The target is a phospholipid transport system transporter-binding protein from Sphaerotilus, possibly a single domain of it.

Target sequence: MPAMQLPARITVREASAAVRTLASELARQPAGAVVDVDASGLQQFDSSALAVLVDLHRQAAAGGRSLHIDGLPRRLGELARVYGVADLVSSGRQPGGGQGAA

Starting design, an 83-residue minibinder: LTLSITRTVEGDTVTYSITATNPEKDGRTLTRDITIYRNEDDPTLYVVEVTVDGKSREVDIAEEDIFNFIKDLITFMVLLILL

A model of the two together, with the target as the first chain:
Amino acid sequence: MPAMQLPARITVREASAAVRTLASELARQPAGAVVDVDASGLQQFDSSALAVLVDLHRQAAAGGRSLHIDGLPRRLGELARVYGVADLVSSGRQPGGGQGAA
Amino acid sequence: LTLSITRTVEGDTVTYSITATNPEKDGRTLTRDITIYRNEDDPTLYVVEVTVDGKSREVDIAEEDIFNFIKDLITFMVLLILL
Repeated sequence: MPAMQLPARITVREASAAVRTLASELARQPAGAVVDVDASGLQQFDSSALAVLVDLHRQAAAGGRSLHIDGLPRRLGELARVYGVADLVSSGRQPGGGQGAA
Repeated sequence: LTLSITRTVEGDTVTYSITATNPEKDGRTLTRDITIYRNEDDPTLYVVEVTVDGKSREVDIAEEDIFNFIKDLITFMVLLILL
């Protein structure tokens, strides 16, 4: 069962609120955790959802946590590749030195 | 927020160098270079190469979609630098 779930809609209008909500939920996770994030519910999005995920990754790392993202829509994964942040939104199974330039 | 965009043309290739800087976030900076040229194998498409830290990735984009791609990338960079 995932510890966190992405909402159905993240566009430029929702990005700031989504960051605040997800960051609050992330902060409640156990210290040092690998936090499972279910992205499969995300239905309406633009590249703002990538910005939200990269920021969430930054906050997790700052708090000594890491993210494991499942169910990322294929279109959003392709944008992450082209925009140079694929390593920050990958499944997190091996989050090696391929960190994006965020 | 500072946004710098430079356009360079060499022959049939156009390059945009885009830099966003947030002075309030310790000078946080993002740079993306976008290089655009016609696809030799399918002239109805353009190759759009995005370069980050010397590494390139590419996508084939129809001419009418190029401006929206660039605008979306800039919007992404601006949002990411502000968050």

The target's site is mostly helical, with a largely nonpolar stretch from S47 to V54, charged D55 and R58 beside it, and a second patch from R81 to V85. All structures here are computed, so every effect on binding is a prediction rather than a measurement. Each candidate makes substitutions in the parent, the best binder so far.

## Candidate 1: L73F

Q: L73, in the binder's helix, packs against target Y83 and hydrogen-bonds to it through the backbone. What does the aromatic substitution L73F do?

A: Predicted affinity holds steady, and the parent stays. F73 keeps the same contacts, while binder R32 and D72 lose their hydrogen bonds to target Y83. The ring seems to offer no net benefit.

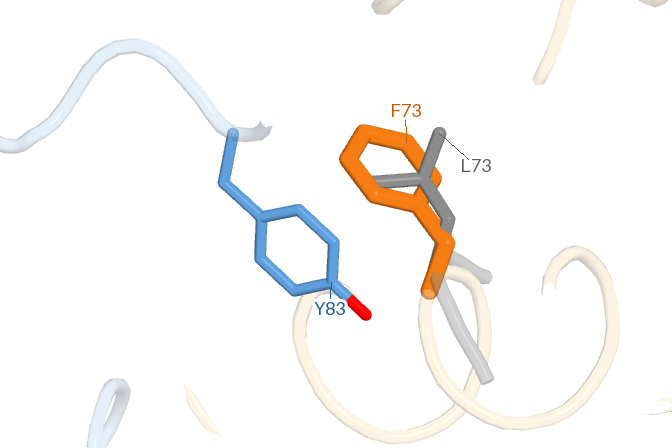
L73F beside target Y83, with the old side chain gray, the new one orange and target residues blue. Dashes in these pictures mark polar contacts in a single prediction; only those that persist from model to model count as bonds in the text.

## Candidate 2: R57A

Q: Binder R57, on strand 5, hydrogen-bonds to the backbone of target R81 and rests on V82. How does trimming it with R57A fare?

A: It ranks about level and is not kept. A57 lacks the hydrogen bond but packs on target R81 and V82, suggesting that the long charged side chain is dispensable.

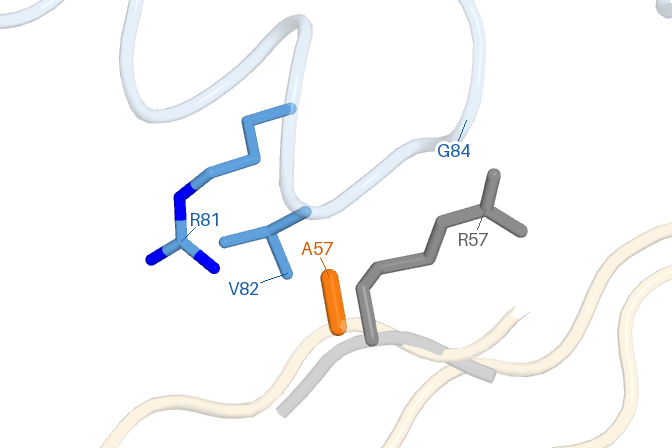
R57A with target R81, V82 and G84.

## Candidate 3: L80P/L83A

Q: Binder L80, in the helix, contacts target A51, V54 and R58, while L83, in the following loop, contacts target V19, A51 and D55. What follows from L80P/L83A?

A: The candidate is predicted to bind worse and is dropped. Neither new residue holds a steady contact, and the binder shifts on the target. Proline may disturb the helix and alanine offers little surface, but their effects cannot be separated.

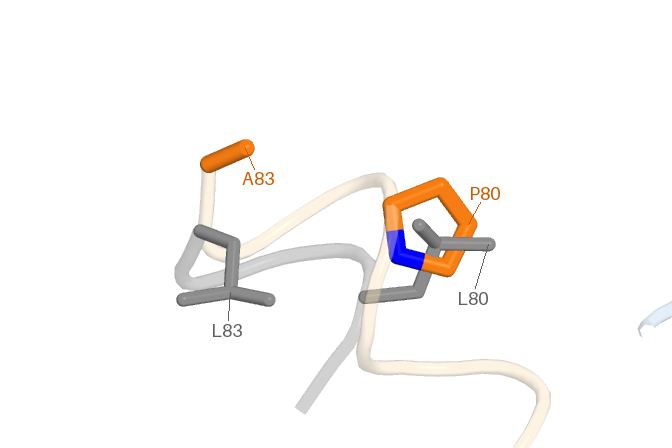
L80P/L83A, with the old binder laid onto the new pose and no target residue near enough to draw.

## Candidate 4: D72E

Q: D72, in the binder's helix, hydrogen-bonds to target S47 and Y83. Does lengthening the acid with D72E matter?

A: Predicted affinity rises, and this becomes the parent. E72 gives up target Y83 but packs against S47 and hydrogen-bonds to both its side chain and backbone. The extra reach probably helps in this setting, despite the nearby negative charge of target D46.

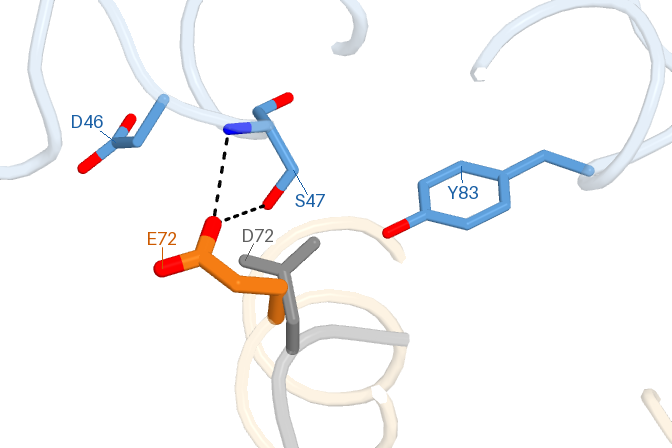
D72E with target D46, S47 and Y83.

## Candidate 5: L73F

Q: Binder L73 still lies against target Y83, now with E72 as its neighbor. How does L73F fare on this parent?

A: It underperforms in silico and is set aside. F73 retains the contacts with target Y83, but binder R32 loses its bond to that residue's backbone and binder L80 leaves target R58. The ring's cost apparently depends on its surroundings.

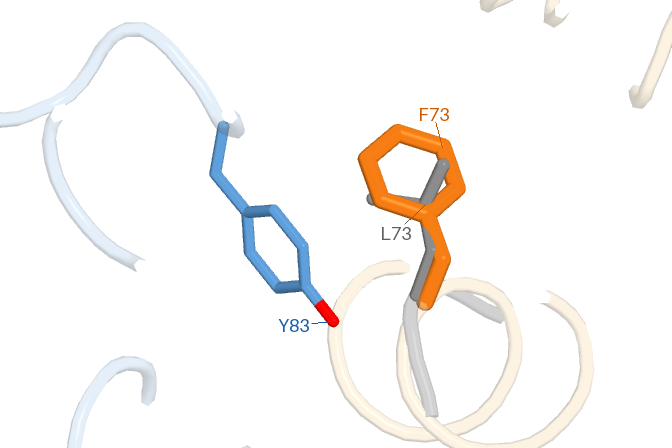
L73F beside target Y83 in the E72 parent.

## Candidate 6: L73W

Q: What happens when L73W places tryptophan where the binder's leucine meets target Y83?

A: The candidate ranks far worse, so leucine stays. W73 still touches target Y83, but the bond from binder R32 disappears and binder E72 no longer packs on target S47. The bulky double ring may crowd its neighbors.

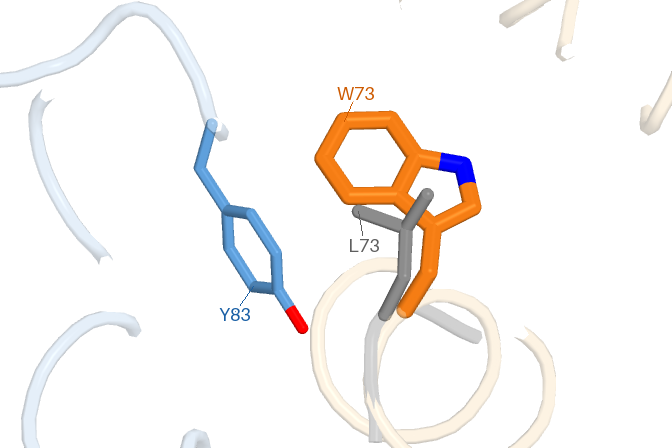
L73W beside target Y83.

## Candidate 7: L73M

Q: L73M puts an unbranched side chain at the same contact with target Y83. What is the effect?

A: The ranking barely moves, and the parent is retained. M73 reproduces leucine's contacts, and binder L80 picks up target A102. This position seems to accommodate a flexible chain more readily than a ring.

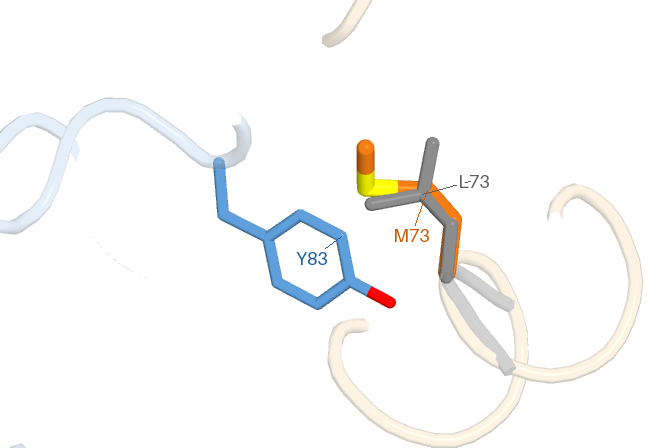
L73M beside target Y83.

## Candidate 8: R28I

Q: Binder R28, on strand 3, sits close to target R58, and both are positive. What does removing that charge with R28I do?

A: The candidate is predicted to bind about as well and is not adopted. I28 has no consistent target contact. Any repulsion between the arginines was probably weak, as it often is where water can reach.

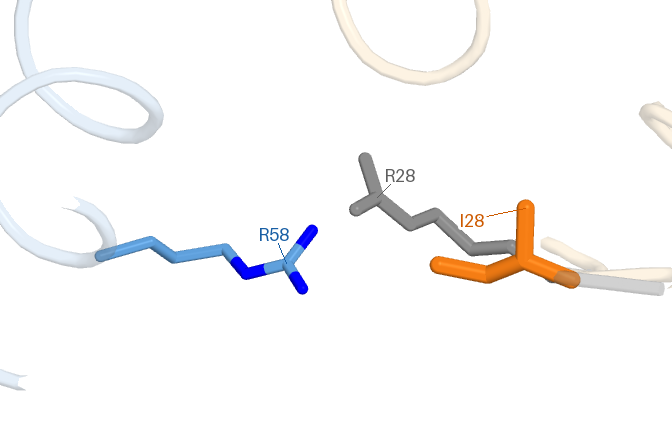
R28I near target R58.

## Candidate 9: R57K

Q: In this parent, binder R57 packs on target R81, V82 and G84. How does R57K, which preserves the charge, compare?

A: It performs much the same in silico, so the parent stands. K57 touches target R81 and V82 but not G84. As with alanine, arginine's particular shape appears unnecessary.

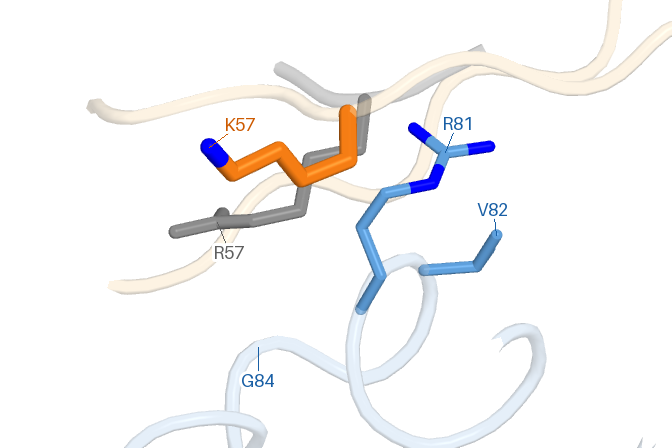
R57K with target R81, V82 and G84.

## Candidate 10: V50W/R57H

Q: Binder V50, on strand 4, packs on target V82, which binder R57 also touches along with target R81 and G84. What comes of V50W/R57H?

A: Predicted affinity falls sharply, and the pair is discarded. The binder has no reliable placement, so new contacts cannot be read. Tryptophan may overfill valine's space, though neither substitution is tested alone.

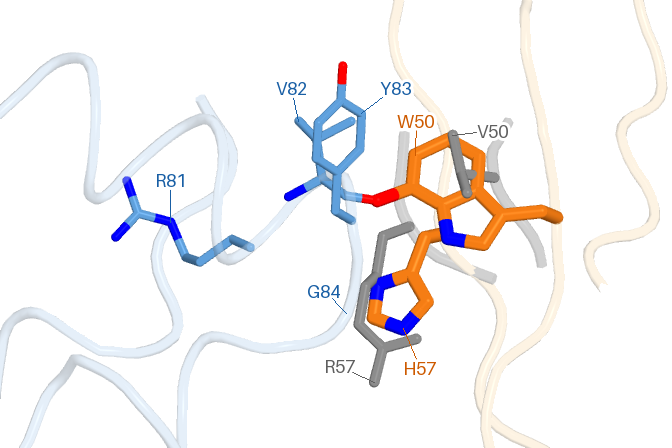
V50W/R57H with target R81, V82, Y83 and G84.

## Candidate 11: L80I

Q: Binder L80 now rests on target V54 and R58. Does moving the side chain's branch with L80I make a difference?

A: The candidate ranks worse, and leucine remains. I80 touches target A51 and V54 but not R58, and binder L79 loses target A15. Branching next to the backbone may fit this spot in the helix less well.

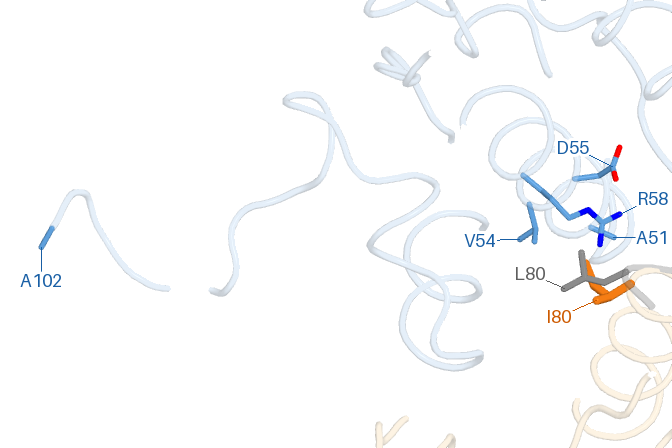
L80I with target A51, V54, D55, R58 and A102.

## Candidate 12: L79V

Q: L79, in the binder's helix, packs on target A15, S48 and A51. What does shortening it with L79V do?

A: It outperforms the parent in silico and replaces it. V79 keeps target S48 and A51 but lets go of A15, while binder L83 regains contact with target A51. A smaller side chain may let the helix end settle against these small residues.

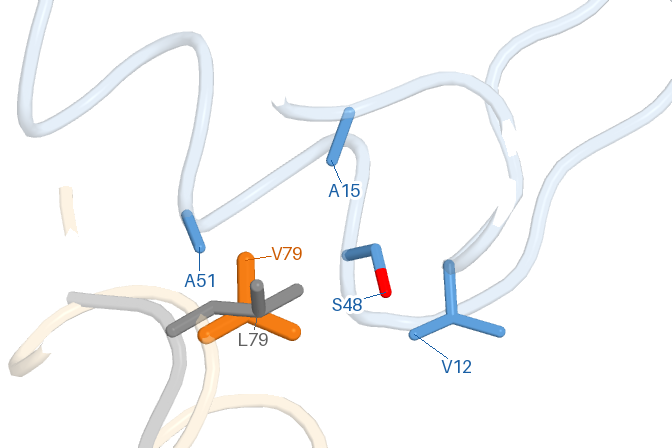
L79V with target V12, A15, S48 and A51.

## Candidate 13: R32F

Q: Binder R32, on strand 3, hydrogen-bonds to the backbone of target Y83. What if R32F removes that ability?

A: Predicted affinity is essentially unchanged, and R32 stays. F32 packs on target Y83 instead. Either packing compensates or the bond is worth little, so its loss may not explain the results with rings at binder position 73.

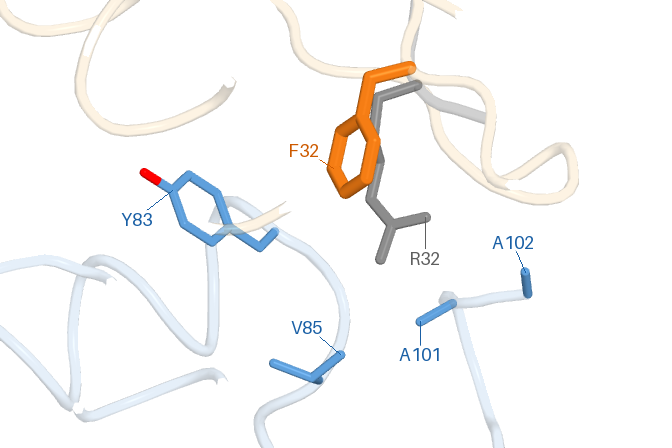
R32F with target Y83, V85, A101 and A102.

## Candidate 14: V52R/R57N

Q: Binder V52, on strand 4, only grazes target Y83, G84 and A101, while binder R57 packs on target R81 and V82. How does V52R/R57N fare?

A: The pair is predicted to bind better and is carried forward. R52 hydrogen-bonds to the backbones of target G84 and G100. N57 keeps the old packing and bonds to the backbone of target R81, while binder F76 gains target V54. Exposed backbone plausibly suits these polar groups, but neither substitution can take the credit alone.

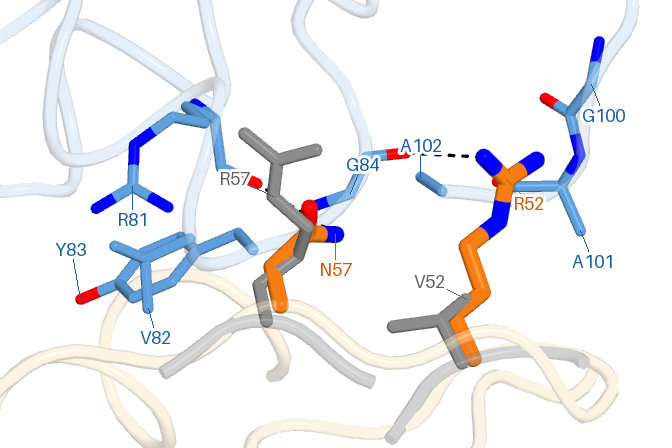
V52R/R57N with target R81 to G84 and G100 to A102.

## Candidate 15: L73M/F76S

Q: Binder L73 meets target Y83, and F76, a helical turn away, packs on target L50, A51, V54, Y83 and V85. What results from L73M/F76S?

A: It underperforms badly in silico and is dropped. M73 keeps leucine's contacts, but S76 touches only target S47. Since L73M alone was neutral in an earlier parent, the likely cause is losing the ring that covered this hydrophobic patch.

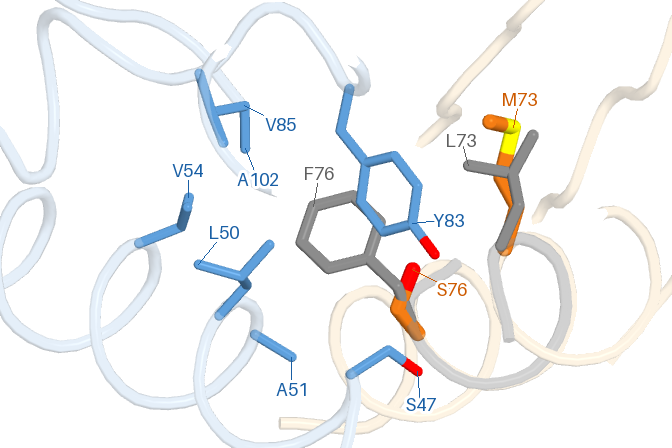
L73M/F76S with target S47, L50, A51, V54, Y83, V85 and A102.

## Candidate 16: E72D

Q: Binder E72 packs against target S47 and hydrogen-bonds to it. What does returning to aspartate with E72D do now?

A: The two rank about equally, so E72 is kept. D72 retains a backbone hydrogen bond to target S47 and forms a salt bridge with target R75. That new pairing may offset its shorter reach, making glutamate's earlier advantage dependent on context.

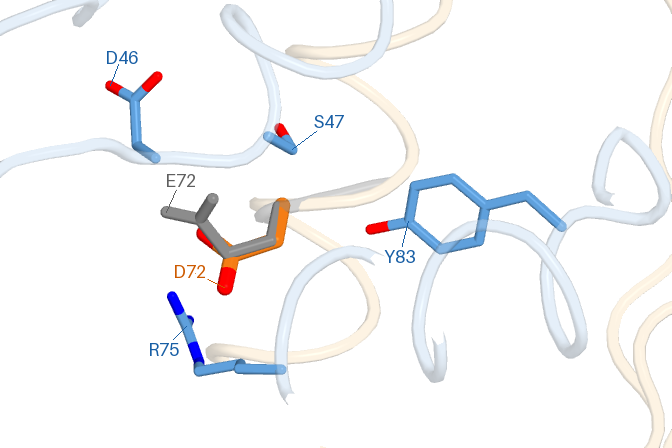
E72D with target D46, S47, R75 and Y83.

## Candidate 17: T75S

Q: T75, in the binder's helix, only brushes target S47 and S48. Does removing its methyl group with T75S matter?

A: There is no clear change in predicted affinity, and the parent stays. S75 is just as peripheral, so the methyl probably contributes little.

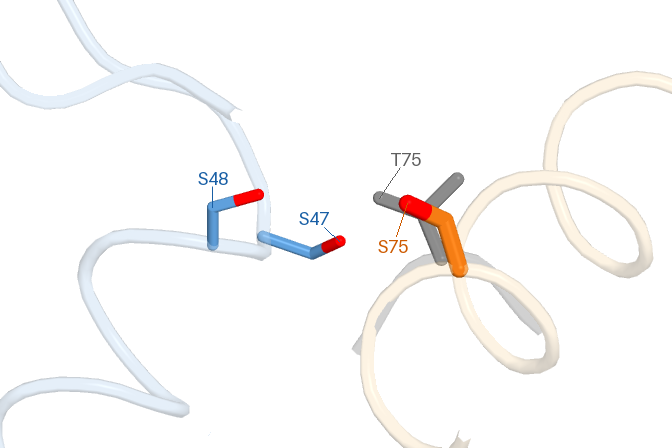
T75S with target S47 and S48.

## Candidate 18: R28E

Q: Binder R28 remains near the positive target R58. What does reversing its charge with R28E do?

A: The candidate ties with the parent in silico and is not retained. E28 forms a salt bridge with target R58, but the cost of shedding water may cancel the attraction. Positive, nonpolar and negative residues all rank similarly here.

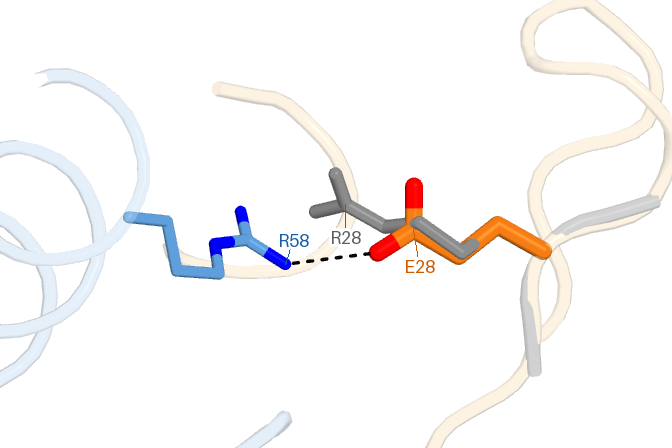
R28E near target R58.

## Candidate 19: R52L

Q: Binder R52 hydrogen-bonds to the backbones of target G84 and G100. How does the nonpolar substitution R52L compare?

A: It is predicted to bind about equally, leaving the parent in place. L52 only skims target Y83, G84, A101 and A102. Arginine's bonds therefore seem dispensable, hinting that N57 mattered more in the earlier pair.

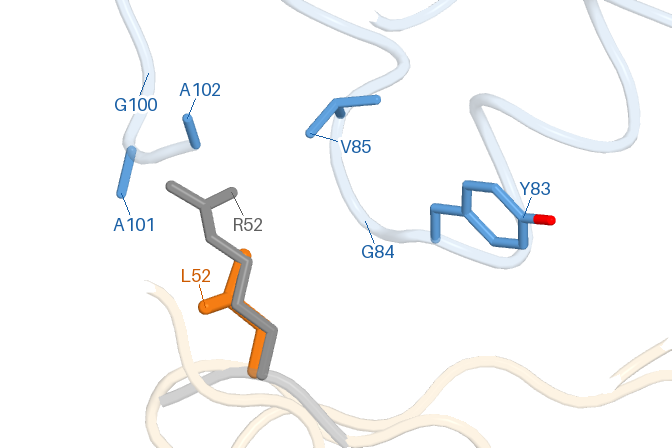
R52L with target Y83 to V85 and G100 to A102.

## The resulting design

The best design is candidate 14, which carries V52R/R57N/D72E/L79V. It ranks far better than the start, and its interface is predicted with confidence.

Final sequence: LTLSITRTVEGDTVTYSITATNPEKDGRTLTRDITIYRNEDDPTLYVVEVTRDGKSNEVDIAEEDIFNFIKELITFMVVLILL

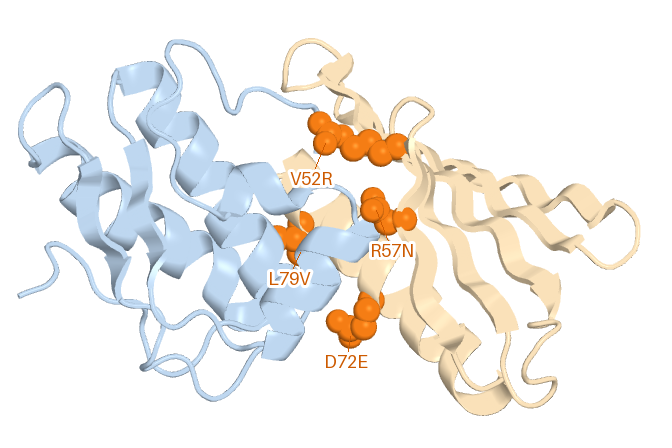
The final complex, with the target pale blue, the binder pale orange and side chains that differ from the start as orange spheres.

The predictions favor a hydrophobic helix face built around binder F76, whose ring covers target L50, A51, V54, Y83 and V85. Around it, they favor leucine or methionine at binder position 73, a compact valine at 79 and leucine at 80, with L83 reaching target V19, A51 and D55. An acid at binder position 72 suits the region around target S47, with glutamate preferred in one setting and matched by aspartate in another.

On the strands, the best design pairs a small V50 against target V82 with N57 at the backbone of target R81. Binder positions 28, 32, 52 and 75 tolerate the alternatives tried, so an added hydrogen bond or salt bridge need not raise predicted affinity. The predictions argue against rings at binder position 73, especially tryptophan, against isoleucine at 80 or serine at 76, and against the pairs L80P/L83A and V50W/R57H.